Client: My target is a DUF1033 domain-containing protein from Nosocomiicoccus ampullae, possibly just one domain of it: MYEIVIITADYEGWWLFDEWREDVTLSHTFDNYETMKLKYDQIYKSLEDKYPSIKRGKYNIPAFFSCCEIEYCDDCDDDMQIYHSLVVLKDKKVIEIN

The starting design is an antibody Fv: VH: EVQLVESGGGLVQPGKSLKLSCEASGFTFSSYNMHWVRQAPGRGLESVAYISSDGSSAKYADAVKGRFTVSRDNAKNLLFLQMNILKSEDTAMYYCARTNSFLDYWGQGTMVTVSS VL: DIQMTQSPSSLPASLGDRVTINCQASQDIKGQINWYQQKPGKAPKLLIYYGFLLSDGVPSRFSGSGSGRDSSFTISSLESEDIGSYYCQQDRKNPPTFGPGTKLEIK

The predicted pose of the binder on its target:
Amino acid sequence: MYEIVIITADYEGWWLFDEWREDVTLSHTFDNYETMKLKYDQIYKSLEDKYPSIKRGKYNIPAFFSCCEIEYCDDCDDDMQIYHSLVVLKDKKVIEIN
Amino acid sequence: EVQLVESGGGLVQPGKSLKLSCEASGFTFSSYNMHWVRQAPGRGLESVAYISSDGSSAKYADAVKGRFTVSRDNAKNLLFLQMNILKSEDTAMYYCARTNSFLDYWGQGTMVTVSS
Amino acid sequence: DIQMTQSPSSLPASLGDRVTINCQASQDIKGQINWYQQKPGKAPKLLIYYGFLLSDGVPSRFSGSGSGRDSSFTISSLESEDIGSYYCQQDRKNPPTFGPGTKLEIK
């Protein structure tokens, strides 16, 4: 059971903070790897076309961002960069995609 | 091929009950959250009920809370909507839909008419 | 529940026109909207998900965008097969809620 998620947050999704599931903004489930991988590549391309910047971290997770997408953080009294991280799970566990 | 087929609609009097069914095929039913959406004649779409893939969590629109119950039988690939204390404003086409953040496959609907 | 508004409610347009439909949520949904097309007598069909991603088999003349509470849906060049009603739908918070719809007609 495979799942593609997008984590939209003021942190890069590869940190996988304890409550990261609360920041999931897209969840798409697949019965097999091949169907998941085709959709992953399509979503990846669409995110790459939409966002000018990308970073990578743990599990080869890409975090897409634009310097114009920032959100005021009341606790910080400051603006924070928003990231859209594309993450894959197998049986509820984060896995690396190459 | 993904298919969703609703049944159990019909004409009922106000205050009566009706149970809708949705039979799923062509996908692993137990892996997907399911949704009931309705559309009154000539009106827009309205979310009715949601049930998680394992059936452990259900949510309802305010207009139907306390009157409608969503359930599923994953062994039989069936989704249900028990509708109690029906009102004339419940008259609508009722669709079941597969959800995965979005409603990617819809049935053709079953019509419920509540009229005295 | 999050309330959705949609404008215009009715949209007459000519073949080849660029058509834009707007949608607004009562709360911040970070532009995360789905768009459905419904032809008369048919079930709705998903066109756009996650604000801008095309559903499989949907022509590239369809597009979506949005941020915060606001979203838009565009047909770059209207074709006769595009007649029908269009609904936005937020899925940021349960239950998912729909806009009231836009009826698209050829002049």
């Amino acid at each position: 059971m495979y799942e593609i998620v997008i984590i939209t947050a003021d942190y890069e999704g590869w940190w996988l903070f304890d409550e990261w599931r609360e920041d999931v903004t897209l969840s798409h489930t697949f019965d097999n790897y091949e169907t998941m991988k085709l959709k992953y590549d399509q979503i990846y391309k669409s995110l790459e076309d939409k966002y000018p910047s990308i970073k990578r971290g743990k599990y080869n997770i890409p975090a897409f961002f634009s310097c114009c997408e920032i959100e005021y953080c009341d606790d910080c009294d400051d603006d924070m960069q928003i990231y859209h991280s594309l993450v894959v799970l197998k049986d509820k566990k984060v896995i690396e995609i190459n | 091929e993904v298919q969703l087929v609703e049944s159990g609609g019909g004409l009922v009097q106000p205050g009566k009950s009706l149970k809708l069914s949705c039979e799923a095929s062509g996908f692993t039913f137990s892996s997907y959250n399911m949704h009931w959406v309705r559309q009154a004649p000539g009106r827009g779409l309205e979310s009715v009920a949601y049930i998680s893939s394992d059936g452990s969590s259900a949510k309802y629109a305010d207009a139907v809370k306390g009157r409608f119950t969503v359930s599923r039988d994953n062994a039989k690939n069936l989704l249900f909507l028990q509708m109690n204390i029906l009102k004339s404003e419940d008259t609508a086409m009722y669709y079941c839909a597969r959800t995965n953040s979005f409603l990617d496959y819809w049935g053709q609907g079953t019509m419920v008419t509540v009229s005295s | 529940d999050i309330q959705m508004t949609q404008s215009p409610s009715s949209l007459p347009a000519s073949l080849g026109d660029r058509v834009t439909i707007n949608c607004q949520a009562s709360q911040d949904i970070k532009g995360q909207i789905n768009w459905y097309q419904q032809k008369p007598g048919k079930a709705p069909k998903l066109l756009i998900y996650y604000g801008f991603l095309l559903s499989d088999g949907v022509p590239s003349r369809f597009s979506g965008s949005g941020s915060g509470r606001d979203s838009s849906f565009t047909i770059s060049s209207l074709e006769s097969e595009d007649i029908g009603s269009y609904y936005c739908q937020q899925d940021r918070k349960n239950p998912p809620t729909f806009g009231p719809g836009t009826k698209l007609e050829i002049k």

How does it sit?

Consultant: All structures and binding effects here are computed rather than measured, and may be mistaken. Numbering is sequential along each chain. HC and LC mark the binder's heavy and light chains, and unmarked residues are the target's.

HC Y32, HC N100 and HC S101 hydrogen-bond to a target strand at S27 and T29. HC F102, LC Y49 and LC Y50 gather around L26 on that strand. Along a helix, LC L53 meets I43, LC F52 lies against S46 and K50, and LC D56 forms a salt bridge with K39.

Client: With that as the template, what does HC S31G/LC Y49R/LC Y50Q do?

Consultant: HC S31 touches M1 and both tyrosines touch L26. LC Y50 also contacts I6 and hydrogen-bonds to T8 and T25. The variant comes out far behind in the prediction, with no reliable placement. Polar replacements may cover the hydrophobic patch poorly.

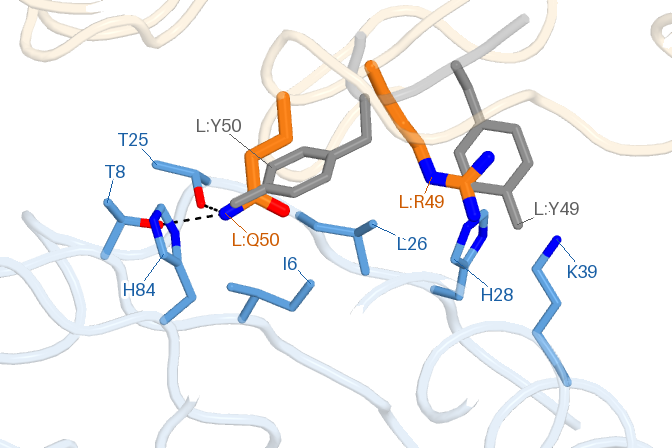
LC Y50Q/LC Y49R near I6, T25 and L26, with old side chains gray, new ones orange and target residues blue. Only one of the repeated predictions is pictured each time, with dashes for its possible hydrogen bonds; the description keeps to bonds found in a majority of the models.

Client: And HC T28H/LC Y49V/LC F52D?

Consultant: HC T28 hydrogen-bonds to D31, LC Y49 covers L26, and LC F52 meets S46 and K50. This is expected to be a much weaker binder. Its pose is uncertain, but losing two aromatic rings plausibly costs packing.

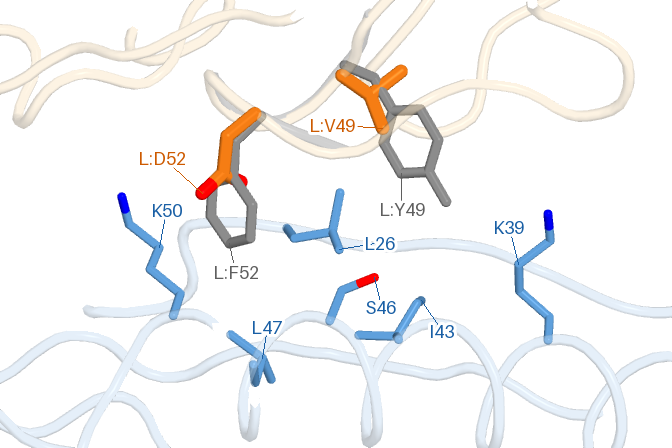
LC F52D/LC Y49V laid onto the template's pose, near L26, S46 and K50.

Client: What about HC F102D/LC F52L/LC L53Y?

Consultant: HC F102 rests on L26 and H28, while the other two line the helix. The prediction puts this far behind, without a trustworthy pose. A carboxylate beside L26 may be costly, though the changes cannot be separated.

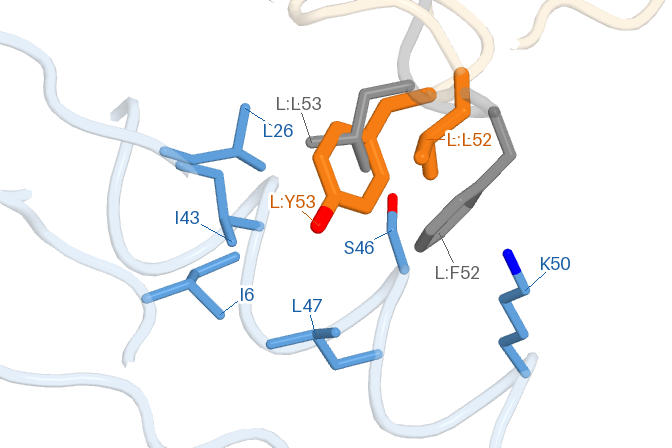
LC L53Y/LC F52L near I43, S46 and K50.

Client: And LC I29L alone?

Consultant: LC I29 has no lasting target contact. The variant comes out ahead in the prediction and becomes the template. Leucine makes no steady contact either, but LC K30 now touches T8, LC R92 touches T25, and LC Y50 hydrogen-bonds to H84. Different branching may subtly reposition the surrounding loops.

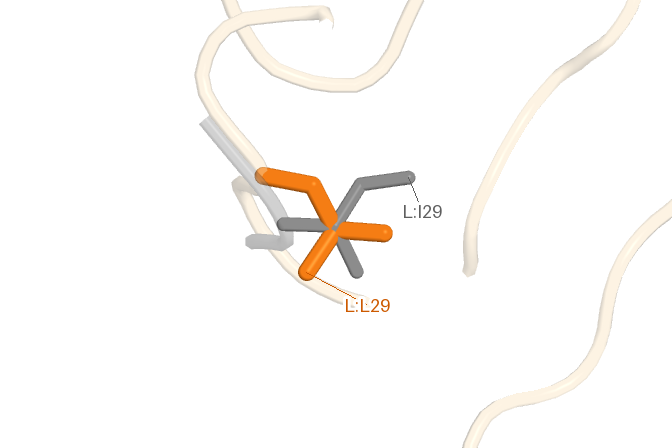
LC I29L, with no target residue near enough to draw.

Client: How does HC F102I/LC Y49S fare?

Consultant: Both original rings lie against L26, and HC F102 also meets H28. A much weaker binder is expected, and no dependable pose emerges. The smaller side chains probably leave L26 poorly enclosed.

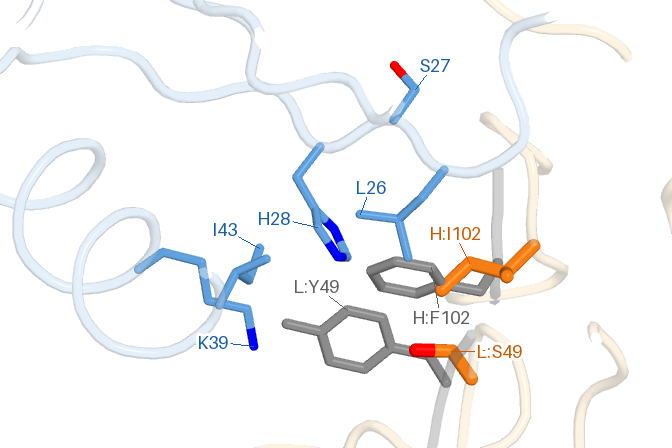
HC F102I/LC Y49S near L26 and H28.

Client: What of LC Y49F/LC Y50F/LC R92I?

Consultant: The tyrosines cover L26, LC Y50 hydrogen-bonds to T8, T25 and H84, and LC R92 touches T25. This comes out behind in the prediction. Both phenylalanines still reach L26, but LC F50 lacks those hydrogen bonds and LC I92 loses contact. New bonds from LC Q32 to T25 and H84 apparently do not compensate.

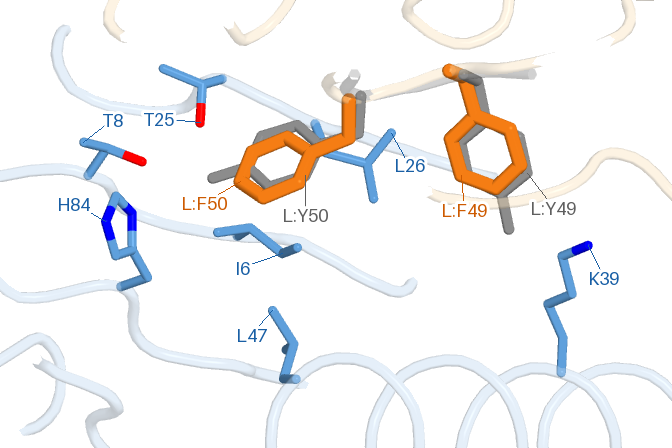
LC Y50F/LC Y49F near T8, T25, L26 and H84.

Client: And HC N33K/HC N100D/LC D91S?

Consultant: Of these, only HC N100 steadily contacts the target, touching S27 and hydrogen-bonding to T29. The variant is expected to be a stronger binder, so all three changes enter the template.

HC D100 hydrogen-bonds to H28 and to both the side chain and backbone of T29, while HC S101 gains a backbone-to-backbone bond with S27. Packing against M1 and the bond from LC Y50 to H84 are lost. Aspartate, a good acceptor, probably suits this strand's donors, although the other two changes could contribute indirectly.

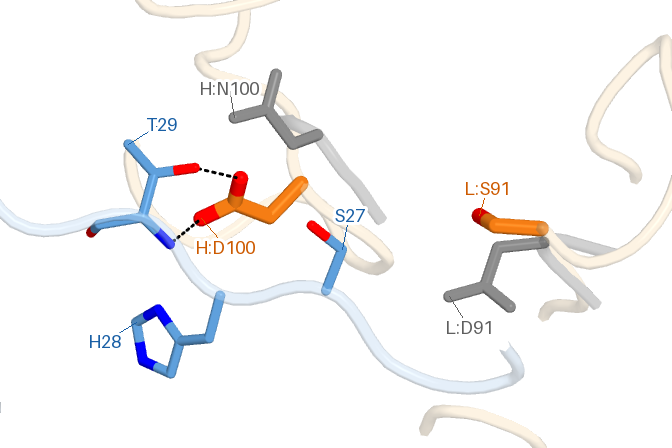
HC N100D/LC D91S with S27, H28 and T29.

Client: What happens with HC D100S/LC Y50R?

Consultant: HC D100 bonds to H28 and T29, and LC Y50 spans I6, T8, T25 and L26. The variant falls far behind in the prediction and cannot be placed reliably. Serine may be too short for those bonds, and arginine a poor substitute for the ring.

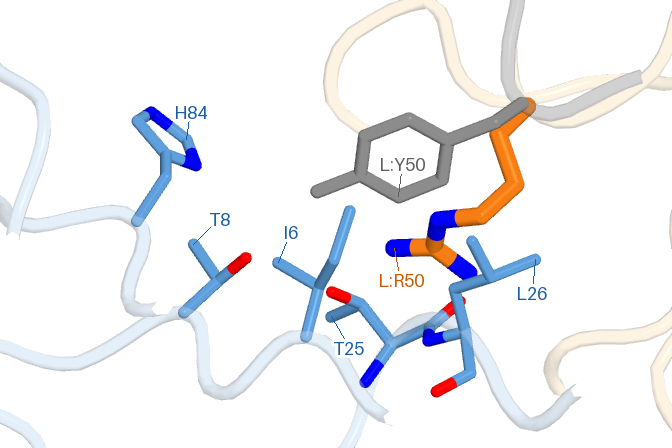
LC Y50R laid onto the template's pose, near I6, T8, T25 and L26.

Client: And HC S31T/HC Y32L?

Consultant: HC S31 only grazes M1 and T29, whereas HC Y32 rests on T29 and hydrogen-bonds to its backbone. This is expected to be a much weaker binder. HC T31 contacts M1 and HC L32 still touches T29, but the backbone bond disappears, which may be the main cost.

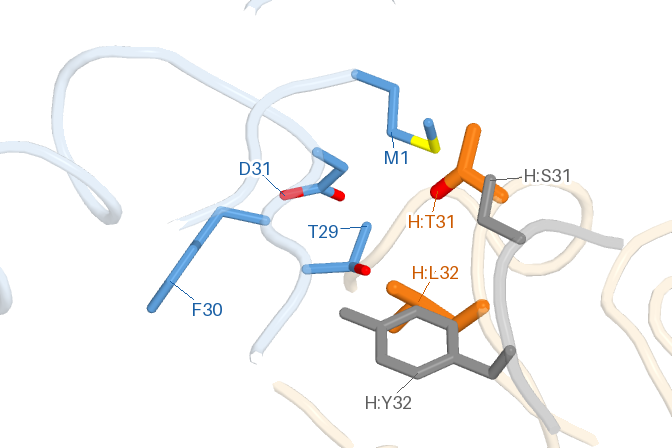
HC Y32L/HC S31T near M1, T29 and D31.

Client: How about HC S101I/HC F102T?

Consultant: Both old residues touch L26, with HC S101 bonding to the S27 backbone and HC F102 meeting H28. In the prediction it lands far behind, its pose unresolved. Isoleucine lacks serine's hydroxyl and may crowd the strand, while threonine offers less surface than a ring.

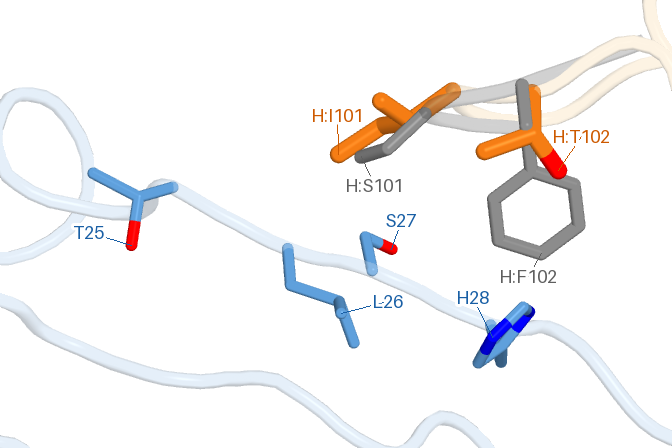
HC S101I/HC F102T near L26, S27 and H28.

Client: What does LC K30S/LC Y49E do?

Consultant: LC K30 touches T8 and forms a salt bridge with E71, and LC Y49 covers L26. The result is expected to be a far weaker binder. New hydrogen bonds include LC S30 to E69 and LC E49 to H28, but HC D100 loses its bond to H28 and HC T28 its backbone bond to D31. The gains seemingly cannot repay these losses, the salt bridge and the ring's packing.

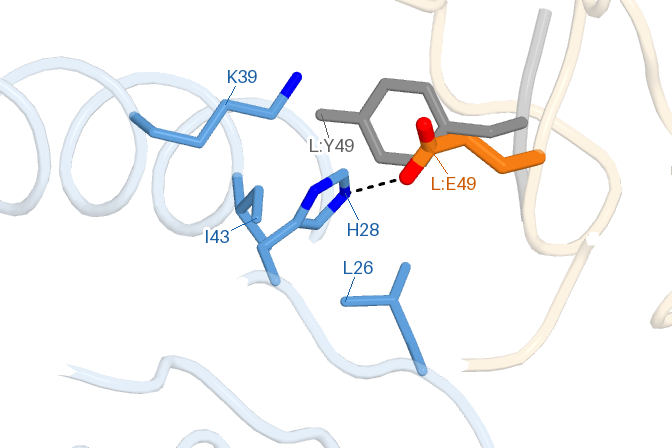
LC Y49E near L26, H28 and K39.

Client: And HC F102D/LC Y49G/LC F52Y?

Consultant: The first two positions flank L26, and LC F52 meets S46 and K50. This comes out far behind in the prediction, with no convincing pose. Stripping two rings from L26 is the likely cause, so it says little about LC F52Y itself.

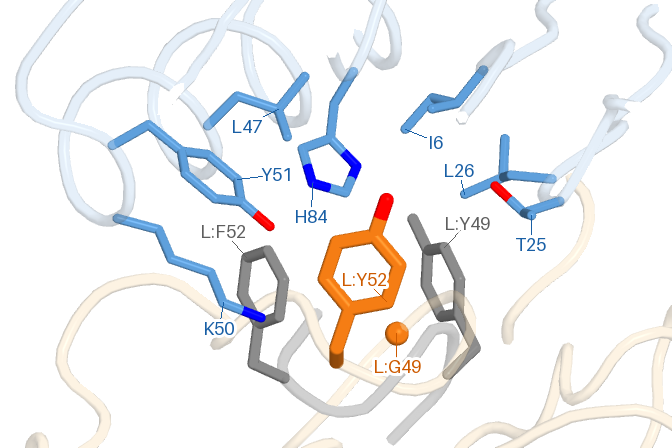
LC F52Y/LC Y49G near L26, L47 and K50.

Client: What about HC S31F/LC Y50S/LC F52H?

Consultant: HC S31 brushes M1 and T29, LC Y50 covers I6 and L26 while bonding to T8 and T25, and LC F52 lies on the helix. A much weaker binder is expected. The placement is uncertain, but serine probably cannot fill the tyrosine's space.

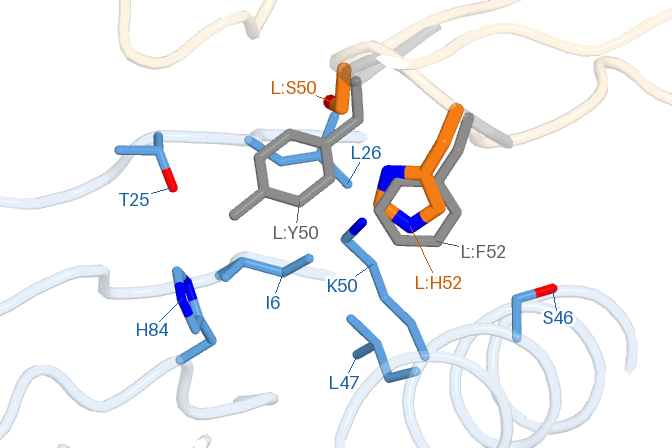
LC Y50S/LC F52H laid onto the template's pose, near I6, L26 and K50.

Client: And HC S101R/LC L54W?

Consultant: HC S101 sits against L26 and the S27 backbone, while LC L54 hardly reaches K39. The prediction leaves this far behind, without a settled pose. Arginine may not fit beside the strand, and tryptophan could also disturb its own loop.

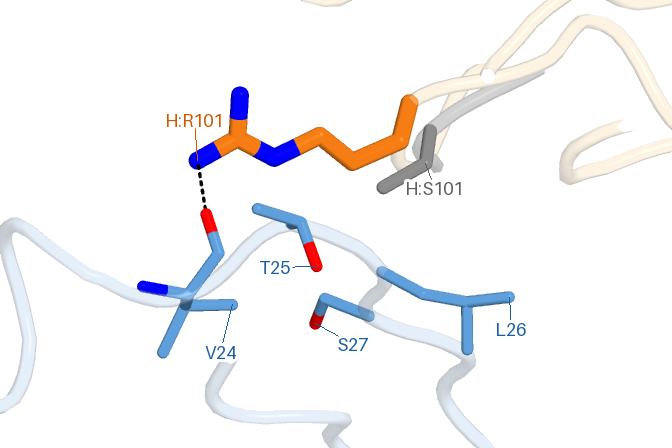
HC S101R near T25, L26 and S27.

Client: How does HC S31N/LC Q32S do?

Consultant: Both old residues make only glancing contact, HC S31 with M1 and T29, and LC Q32 with T8, T25 and H84. The variant comes out ahead in the prediction and becomes the template. HC N31 rests against M1 and hydrogen-bonds to D31, while LC S32 bonds to the T25 backbone. Each side chain seems better sized for its partner, and either could explain the gain.

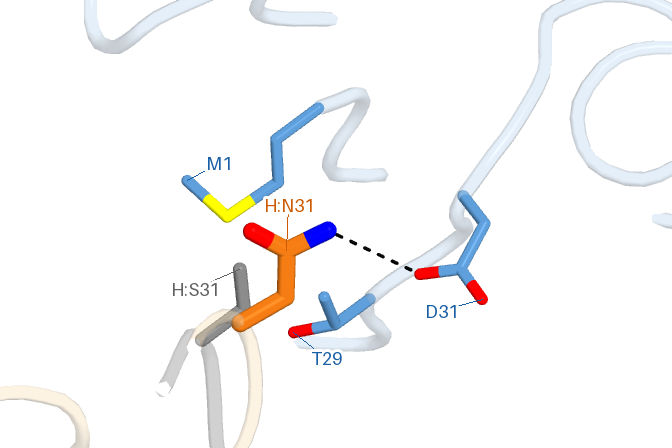
HC S31N near M1, T29 and D31.

Client: And LC F52L by itself?

Consultant: LC F52 lies across S46 and K50. With leucine, the design is expected to be a weaker binder. It keeps K50 but loses S46, although LC K30 gains contact with T8. The broader ring probably spans that helical turn better.

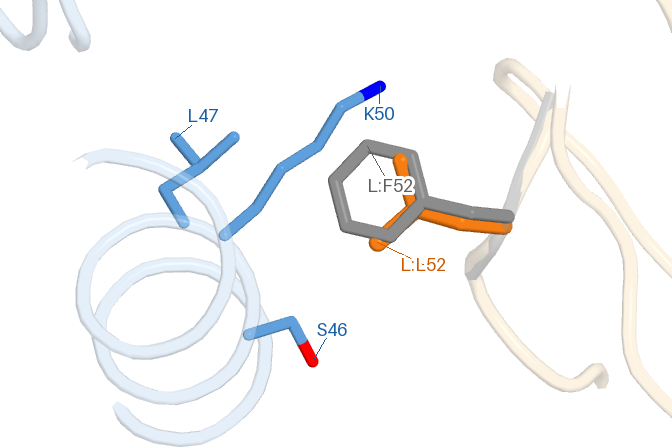
LC F52L near S46, L47 and K50.

Client: What about HC S101F/LC S32A/LC L53G?

Consultant: HC S101 and LC S32 bond to the backbone at S27 and T25 respectively, and LC L53 touches I43. This comes out far behind in the prediction, with no credible pose. Lost hydroxyls, added bulk at the strand and lost helix packing could all contribute.

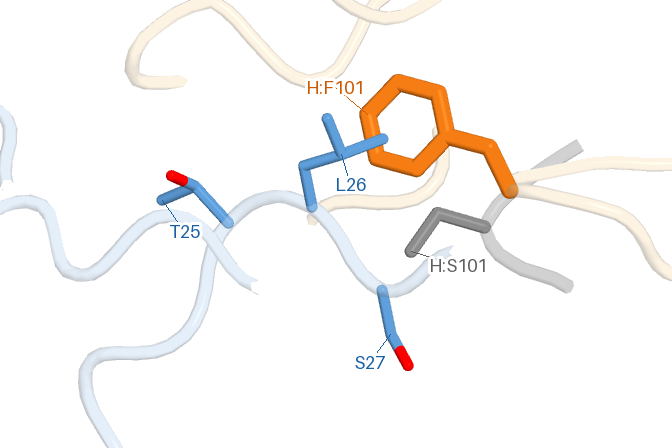
HC S101F laid onto the template's pose, near T25, L26 and S27.

Client: Which design is best overall?

Consultant: The one carrying HC S31N/HC N33K/HC N100D and LC I29L/LC Q32S/LC D91S. It is expected to be a much stronger binder than the start, and its interface is modelled with confidence. Its sequence is: VH: EVQLVESGGGLVQPGKSLKLSCEASGFTFSNYKMHWVRQAPGRGLESVAYISSDGSSAKYADAVKGRFTVSRDNAKNLLFLQMNILKSEDTAMYYCARTDSFLDYWGQGTMVTVSS VL: DIQMTQSPSSLPASLGDRVTINCQASQDLKGSINWYQQKPGKAPKLLIYYGFLLSDGVPSRFSGSGSGRDSSFTISSLESEDIGSYYCQQSRKNPPTFGPGTKLEIK

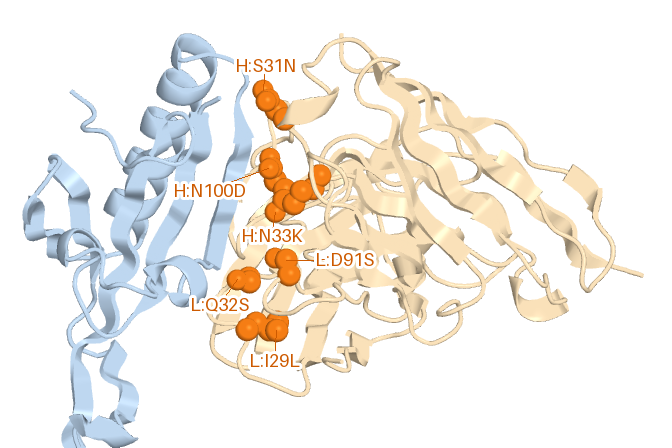
The whole final complex, with the target pale blue, the binder pale orange and changed side chains as orange spheres.

Client: So what does this target want from a binder?

Consultant: The predictions favor hydrogen-bond partners along the stretch from T25 to D31: serines at LC 32 and HC 101, aspartate at HC 100, tyrosine at HC 32, and HC T28 and HC N31 beside D31. Around L26 they favor aromatic cover from HC F102, LC Y49 and LC Y50, the last also bonding to T8 and T25. On the helix they favor a ring at LC 52, with hydrophobic LC L53 against I43 and acidic LC D56 opposite K39. Behind the interface, leucine is preferred to isoleucine at LC 29.

They argue against bulk at HC 101, small or charged replacements for the rings around L26, and giving up the hydrogen bonds of HC Y32 or LC Y50. Most of these preferences are inferred from combined changes, since only LC I29L and LC F52L appear alone.